Editing a nanobody against an MqsR family toxin

The target was a type II toxin-antitoxin system MqsR family toxin from Pseudomonas.

Target sequence: MEAQKNENVGPTYNLENLKKTVKDLGKKSFTGSSMAGIAELGMTVEDAIDCIDCLCIDDFYKTMPSMKDPGHFQDVYHGKYWSEEIYIKFTGYTVGPVVISFKEK

Starting nanobody, numbered sequentially like the target: QVQLVEYGGGSVQAGGYLRLSCVASGSTSSIKLMGWYRQAPGKERELVASITRSGYINYADSVKGRFTISRDNAKNTVYLQMNSLKPEDTAVYYCAALAGGGNRETYWGQGTQVTVSS

This is the structural model for those sequences.
Amino acid sequence: MEAQKNENVGPTYNLENLKKTVKDLGKKSFTGSSMAGIAELGMTVEDAIDCIDCLCIDDFYKTMPSMKDPGHFQDVYHGKYWSEEIYIKFTGYTVGPVVISFKEK
Amino acid sequence: QVQLVEYGGGSVQAGGYLRLSCVASGSTSSIKLMGWYRQAPGKERELVASITRSGYINYADSVKGRFTISRDNAKNTVYLQMNSLKPEDTAVYYCAALAGGGNRETYWGQGTQVTVSS
């Protein structure tokens, strides 16, 4: 059975603004769960920030609704870091951390 | 813009060793990942080894245990120590650098020939 891939809808949040926020806030831009995912990959936070800085719009996979915050959306990217493909999920709604998932795809 | 210059290629007998180096210049602060690719005649270019600024390393399975990548961030230089060379390692070796920012960009060196004779 073939699952429906991403919608033809673009990202909810501006990618370049997300990158700037991540660079400005460093590890404060990552939730505990995204930090755990970084560690599971054997990466440092600096590696994760660099990976996010290398994202482009072609890496966008889908936007999805937040289960915690009804009416708000999260953007998913499949980051490519040469031999690694990484699932990265962003929120731009809250004032807290913007990276909510960072894990092997 | 980033420029990459490779050094250290050449010919050796099987079982021998070579050390490659690659020096990056230009807008090097944008470089996130450096590494080596190789291309043998009639084959696709393949990743050999990569290293991040923090020292996170990946190797192709075919070179694990024989090749060692290292990086000197202050000199913007990446090294590839190639031990126990085999004729199958014969290829043009390319230094590569992945830069971040607005658009993801991979920069390439001109390549250096490595030839391993049986």
């Amino acid at each position: 059975m073939e699952a429906q891939k991403n919608e033809n809808v673009g990202p909810t949040y501006n990618l370049e603004n997300l990158k700037k926020t991540v660079k400005d806030l460093g590890k404060k831009s990552f939730t505990g769960s995204s930090m755990a995912g970084i560690a599971e990959l054997g990466m440092t936070v600096e590696d994760a920030i660099d990976c996010i800085d290398c994202l482009c719009i072609d890496d966008f996979y889908k936007t999805m609704p937040s289960m915690k915050d009804p009416g708000h959306f999260q953007d998913v990217y499949h980051g490519k870091y040469w031999s690694e493909e990484i699932y990265i999920k962003f929120t731009g709604y809250t004032v807290g951390p913007v990276v909510i998932s960072f894990k092997e795809k | 813009q980033v420029q990459l210059v490779e050094y250290g290629g050449g010919s050796v007998q099987a079982g021998g060793y070579l050390r490659l180096s690659c020096v990056a210049s230009g807008s090097t602060s944008s470089i996130k990942l450096m590494g080596w690719y190789r291309q043998a005649p009639g084959k696709e270019r393949e990743l050999v080894a990569s290293i991040t600024r923090s020292g996170y390393i990946n190797y192709a399975d075919s070179v694990k245990g024989r090749f060692t990548i290292s990086r000197d961030n202050a000199k913007n230089t990446v090294y590839l120590q190639m031990n126990s060379l085999k004729p199958e390692d014969t290829a043009v070796y390319y230094c590569a650098a992945l830069a971040g920012g607005g658009n993801r960009e991979t920069y390439w060196g001109q390549g250096t020939q490595v030839t391993v004779s049986s």

Nothing was tested at the bench, so all structures and effects on binding are computed predictions.

The first candidate carried S54R in the binder's CDR2, and it ranked far worse than the starting design, which remained the incumbent. The serine had made a hydrogen bond to target D47. The arginine variant had no reliable pose, but a short hydroxyl-bearing side chain probably fits here where a long one does not, even with a charge that complements aspartate.

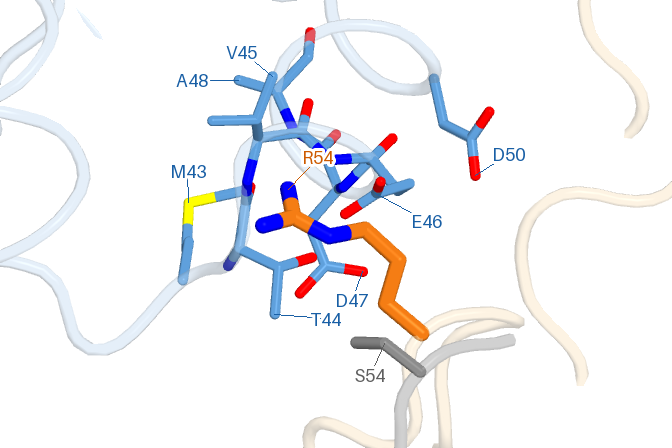
S54R laid onto the earlier design's pose near target T44, E46 and D47, with the old side chain gray, the new one orange and target residues blue. In every panel, a dashed line is a polar contact in that particular model; some don't hold up in repeat predictions, and the text doesn't count them.

G100T, in CDR3, made predicted binding weaker. The glycine had only grazed target D53 and C54, and the edited complex could not be modelled with confidence. A branched threonine may restrict a loop that relies on glycine's flexibility.

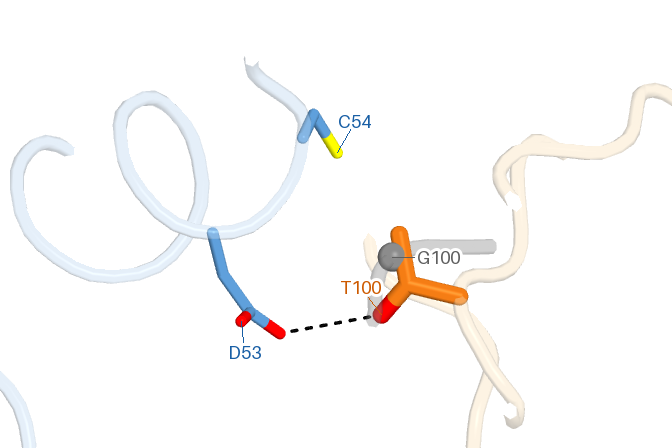
G100T beside target D53 and C54.

For K32I in CDR1, the predicted effect was negative. The lysine had packed against target D50, D53 and C54 and formed salt bridges with both aspartates. The variant's placement was uncertain, but isoleucine cannot pair with a carboxylate, so losing the positive charge at this acidic patch is the likely cost.

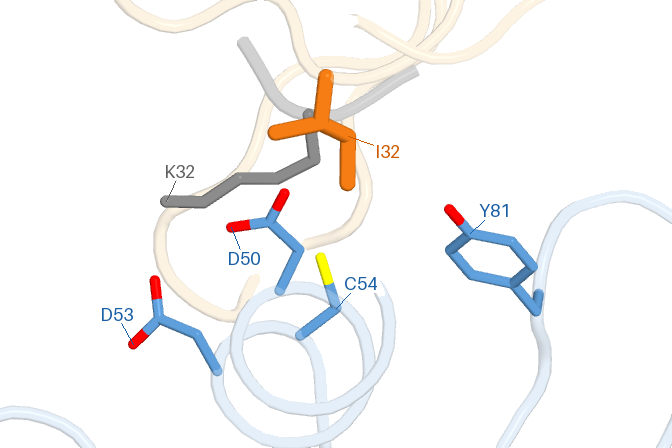
K32I with target D50, D53, C54 and Y81.

The candidate with Y56F in CDR2 ranked worse. The tyrosine had lain against target G42 and M43 and hydrogen-bonded to the backbone of target L41. Phenylalanine keeps the ring and lacks the hydroxyl. Although no dependable pose emerged, this suggests that the position needs a hydrogen-bond donor.

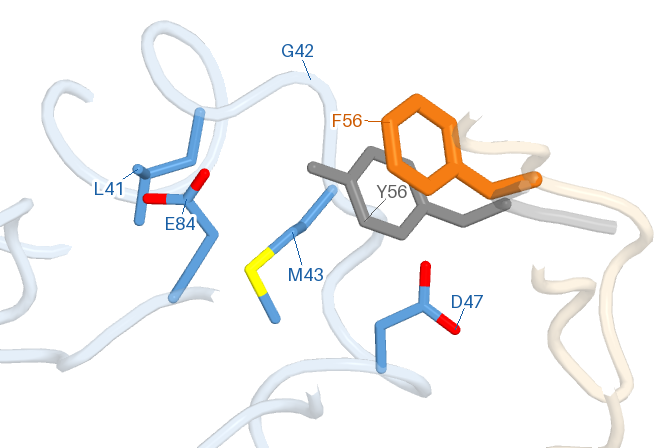
Y56F with target L41, G42, M43, D47 and E84.

Predicted binding was weaker with A99M in CDR3. The alanine had made only marginal contact with target C54, and the methionine variant could not be placed reliably. The contacts do not explain this result.

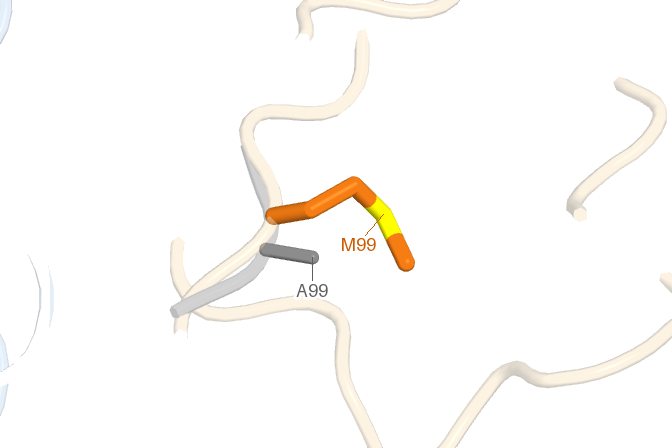
A99M, with no target residue close enough to be drawn.

N58A, in CDR2, had a negative predicted effect. The asparagine had just brushed target S83 and E84, and the alanine variant gave no trustworthy structure. A polar group may be useful beside these polar residues, though such light contact is thin evidence.

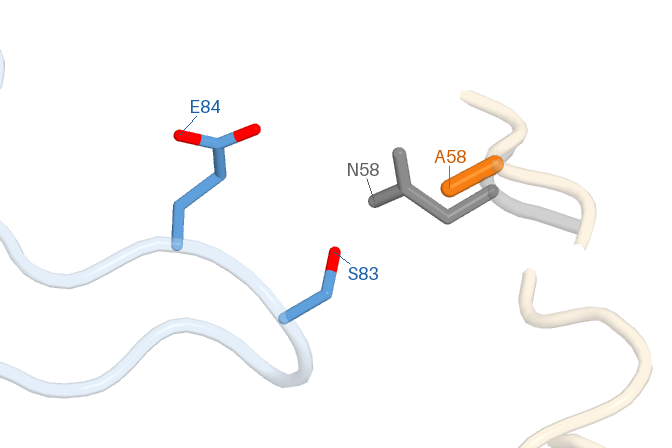
N58A near target S83 and E84.

With L98I in CDR3, the candidate ranked worse. The leucine had nestled against target C54, Y81 and W82, and the new pose was uncertain. Isoleucine is equally large and also hydrophobic, but branches closer to the backbone, so this patch appears to be sensitive to shape.

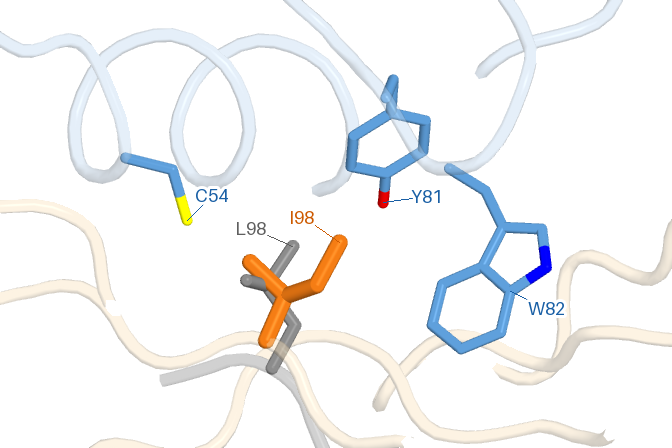
L98I with target C54, Y81 and W82.

S50E in CDR2 made predicted binding much stronger, and this candidate became the incumbent. The serine had simply rested against target W82. Glutamate kept that packing and added hydrogen bonds to the backbone of target W82 and S83 and to the S83 side chain. Elsewhere, binder S54 gained a hydrogen bond to target T44, and binder N58 gained one to target S83. The longer side chain probably brought a good acceptor within reach of donors in this target loop, helping to seat the rest of CDR2.

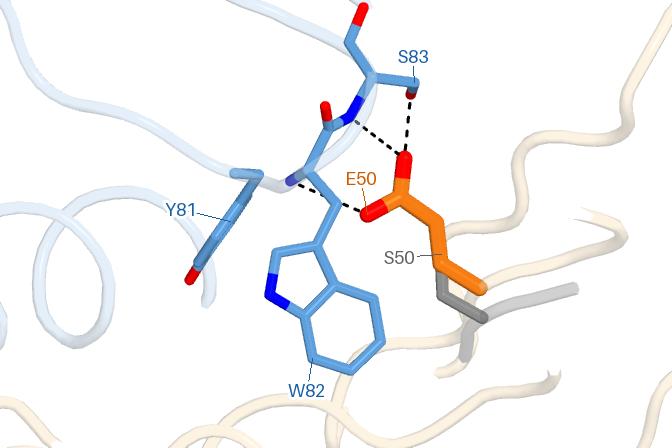
S50E with target Y81, W82 and S83.

On that S50E background, G101S in CDR3 ranked far worse. The glycine had hydrogen-bonded to target D53 through its backbone, and the serine variant had no convincing pose. Since serine has the same backbone groups, the difficulty may lie in the room or backbone angles that a side chain requires.

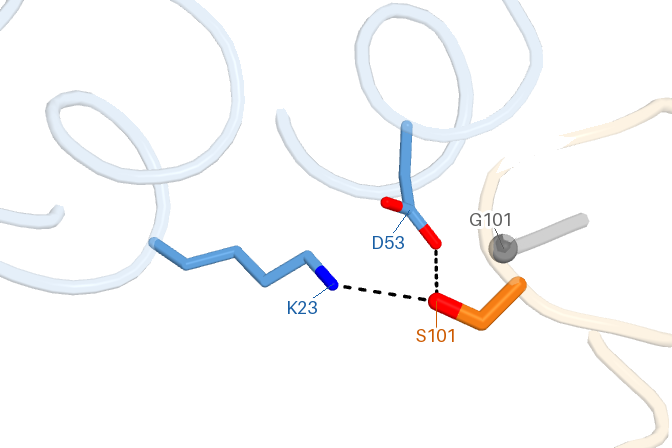
G101S near target K23 and D53.

G101I, at the same position, also had a strongly negative predicted effect. In place of the glycine's hydrogen bond, isoleucine made only glancing contact with target K23 and D53. The loop's backbone bonds shifted along, with binder G102 bonding to target K19 and D53, and binder N103 to target D53. Meanwhile binder K32 lost its salt bridge to target D50, and the binder's framework residues Y37 and L47 came away from target W82. Both substitutions suggest that this loop sits best with no side chain at 101.

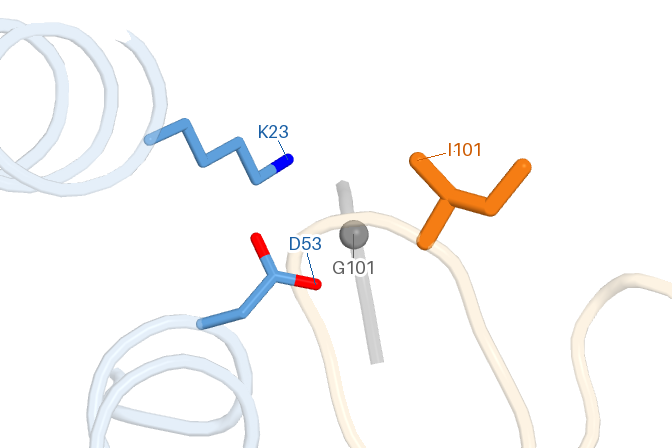
G101I near target K23 and D53.

Predicted binding was much weaker with G35S in CDR1. The glycine had lain at the fringe of contact with target W82, and the variant could not be positioned with confidence. The absence of a side chain may be what leaves room for the large tryptophan ring.

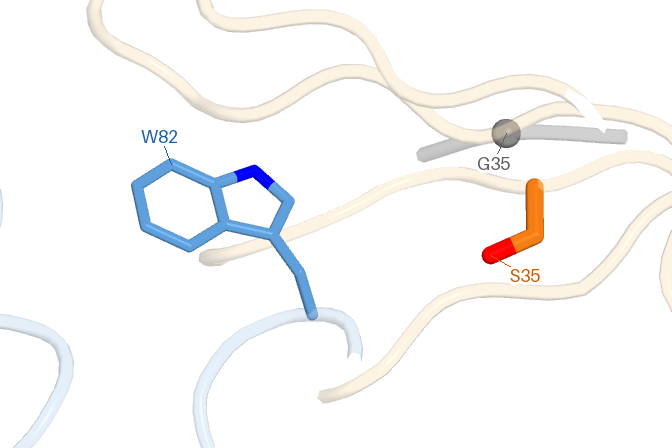
G35S beside target W82.

The L33Q candidate, edited in CDR1, ranked worse. Leucine had packed against target Y81 and W82, whereas glutamine only skimmed Y81. Target W82 picked up binder T52 and Y56 as neighbours but lost binder Y37 and L47, and L47 also left target S83. A polar amide seems a poor substitute for leucine against these aromatic rings.

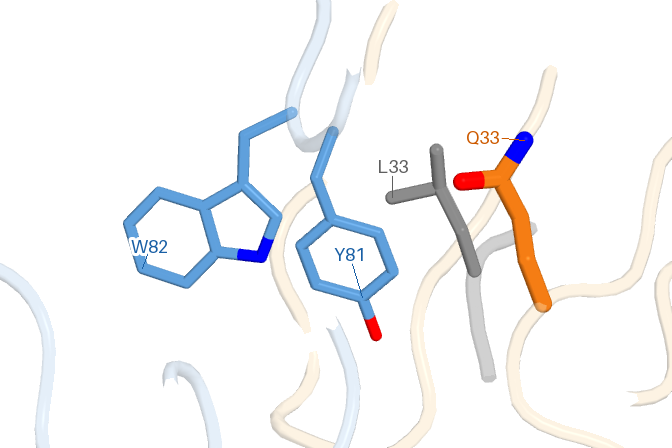
L33Q with target Y81 and W82.

For A97I in CDR3, predicted binding was weaker. Alanine had lightly touched target W82, and isoleucine made no consistent contact with the target. Binder L47 lost its packing on target W82 and S83, and binder T52 lost its packing on target Y81. The extra bulk may have disturbed the surrounding binder surface while adding nothing to the interface.

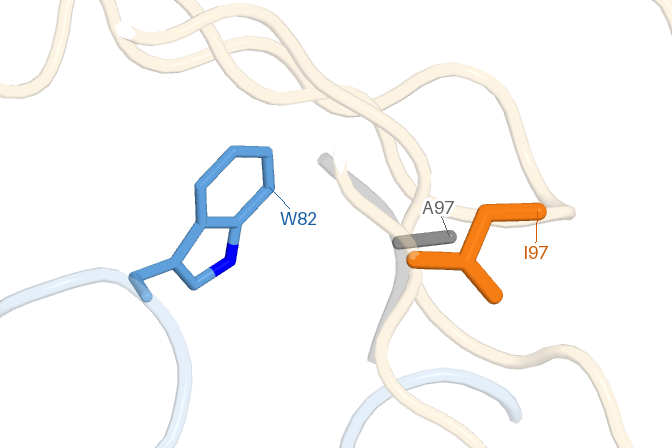
A97I near target W82.

L33H in CDR1 had a large negative predicted effect. The leucine's partners had been target Y81 and W82, and no reliable arrangement was found with histidine. Histidine, like glutamine, is more polar than leucine, so both results point to a need for hydrophobic packing here. The rigid ring may have made the fit poorer still.

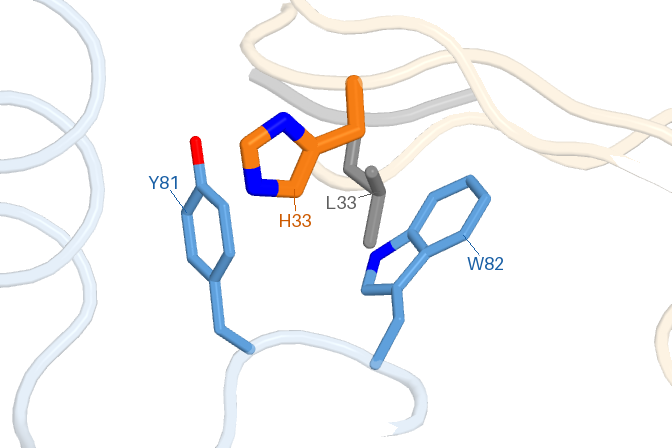
L33H with target Y81 and W82.

With Y56R in CDR2, predicted binding was stronger, giving a new incumbent that carried S50E and Y56R. In the S50E design, the tyrosine had packed on target G42, M43 and E84, with hydrogen bonds to E84 and the L41 backbone. Arginine bonded to the backbones of both target L41 and G42, packed on target M43 and D47, and formed a salt bridge with target E84. Binder R53 also gained packing and a salt bridge with target E46. In exchange, binder L47 left target W82, binder T52 left target Y81, and binder S54 lost its bond to target T44. Set beside Y56F, this suggests that donating hydrogen bonds matters more here than having a ring, and that positive charge suits the acidic surroundings.

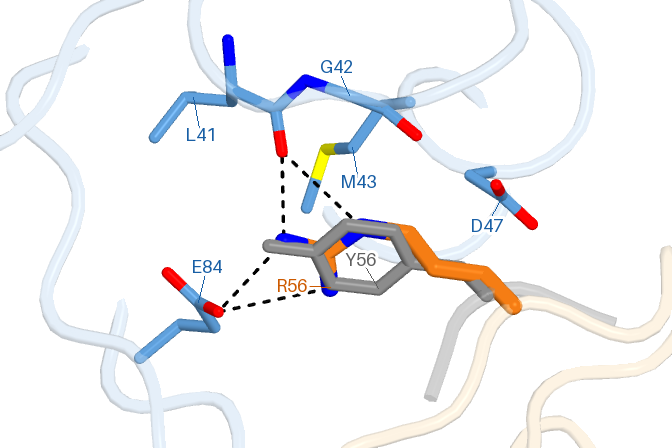
Y56R with target L41, G42, M43, D47 and E84.

R104P in CDR3 ranked far worse than this incumbent. The arginine had packed on target C54, hydrogen-bonded to its backbone and formed a salt bridge with target D59. The variant's pose was unresolved. Proline offers neither charge nor a donor and also constrains the backbone, and any of these changes could have contributed.

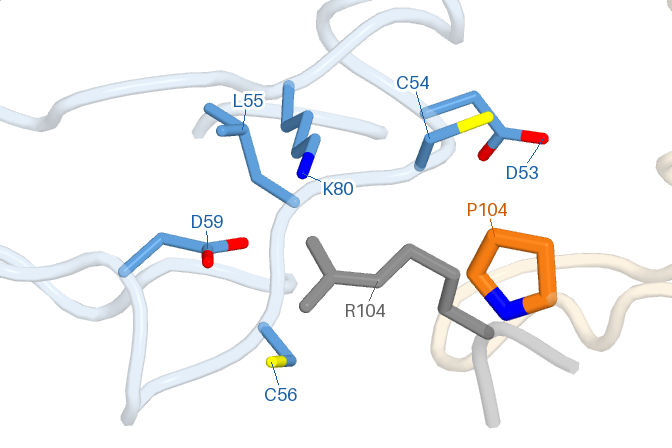
R104P with target D53, C54, L55, C56, D59 and K80.

The predicted effect of G35R in CDR1 was strongly negative. Despite its length, arginine touched target W82 only faintly, as glycine had. Binder L33 and Y37 lost their packing on that tryptophan while binder N58 gained it, and binder L47 left target S83. Together with G35S, this suggests that a side chain here, small or large, disturbs the way the tryptophan is held.

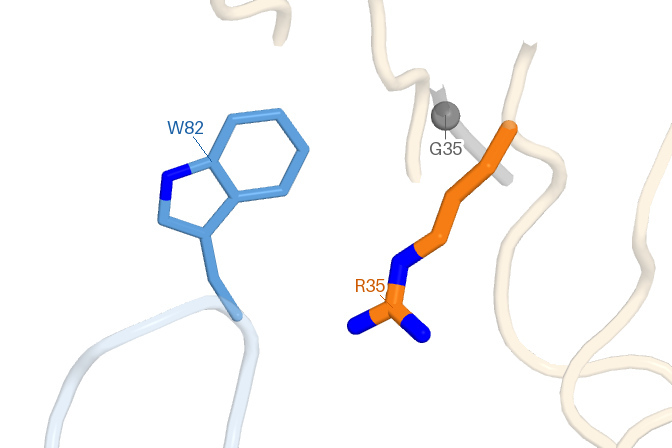
G35R beside target W82.

The candidate with T52S in CDR2 ranked better and became the incumbent, retaining S50E and Y56R. Threonine had both packed on target D47 and hydrogen-bonded to it, and serine kept just the hydrogen bond. Further away, binder K32 gained packing on target Y81, and binder T106 gained a hydrogen bond to target W82. The hydroxyl appears to be the useful part, and removing the methyl group may have let the two surfaces settle together more comfortably.

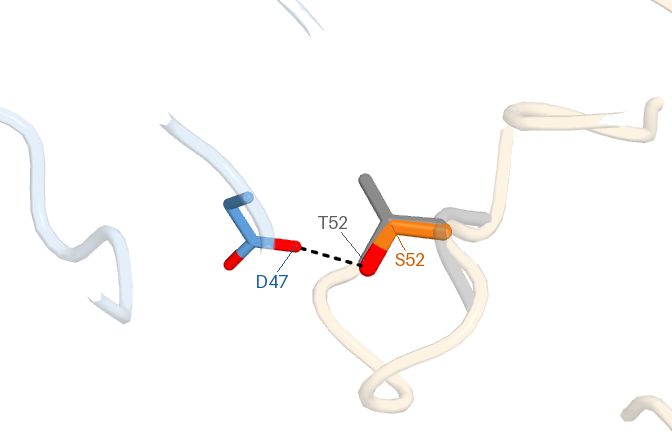
T52S beside target D47.

G102P in CDR3 left predicted binding about the same, so the incumbent stayed. The glycine's backbone hydrogen bond to target K19 gave way to proline packing on target E16. Binder G101 lost its backbone bond to target D53, binder K32 its packing on target Y81, and binder T106 its bond to target W82, while binder E50 came close to the like-charged target E84. The new packing may have offset these costs, but the contacts do not clearly account for the even outcome.

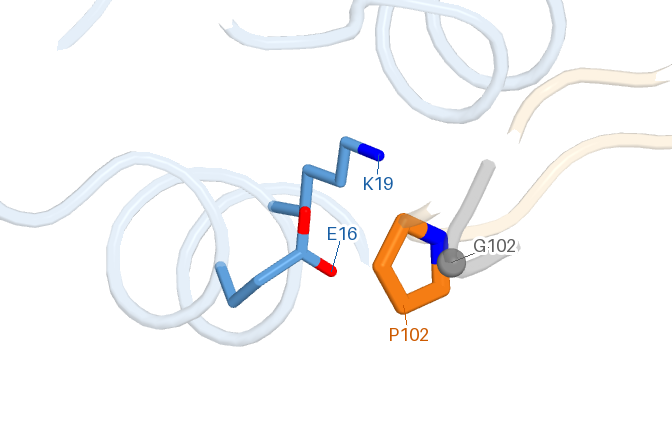
G102P near target E16 and K19.

The best design overall combined S50E, T52S and Y56R, all in CDR2. It ranked far better than the start, and its interface was predicted with confidence.

Final sequence: QVQLVEYGGGSVQAGGYLRLSCVASGSTSSIKLMGWYRQAPGKERELVAEISRSGRINYADSVKGRFTISRDNAKNTVYLQMNSLKPEDTAVYYCAALAGGGNRETYWGQGTQVTVSS

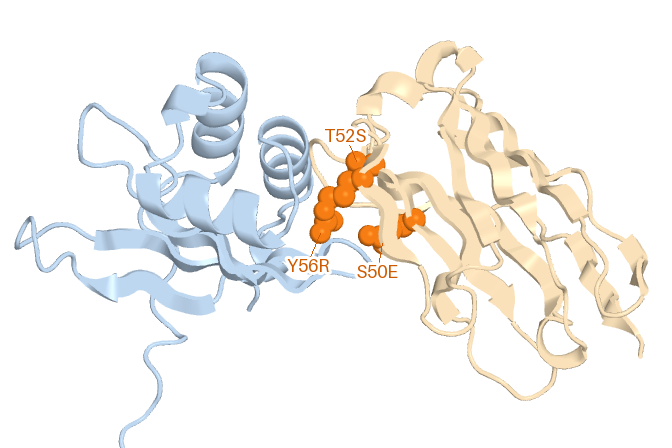
The whole final complex, with the target pale blue, the binder pale orange and the side chains that differ from the start shown as orange spheres.

The predictions favor a binder that holds target Y81 and W82 against a closely fitted hydrophobic surface. Binder L33 and L98 contact both rings, with binder Y37, A96 and T106 also packing on the tryptophan. Leucine was preferred at 33 and 98, glycine at 35 and alanine at 97. At the edge of this patch, the predictions favor glutamate at binder position 50 and asparagine at 58, both hydrogen-bonding to target S83.

The target's acidic residues are best met, in these models, by well-placed positive charges. Binder K32 pairs with target D50 and D53, binder R53 with target E46 and D50, binder R56 with target E84, and binder R104 with target D59. Position 56 also needs donors for the target backbone around L41 and G42. At binder positions 52 and 54, small serines are favored as hydrogen-bond partners for target D47. In CDR3, glycine is favored at 100 and especially at 101, whose backbone binds target D53, whereas 102 tolerated proline.

The predictions argue against polar replacements for binder L33, a change of branching at binder L98, and added bulk at binder positions 35, 54, 97 and 99 to 101. They also discourage removing the charge at binder K32 or R104, or the hydrogen-bond donor at binder position 56.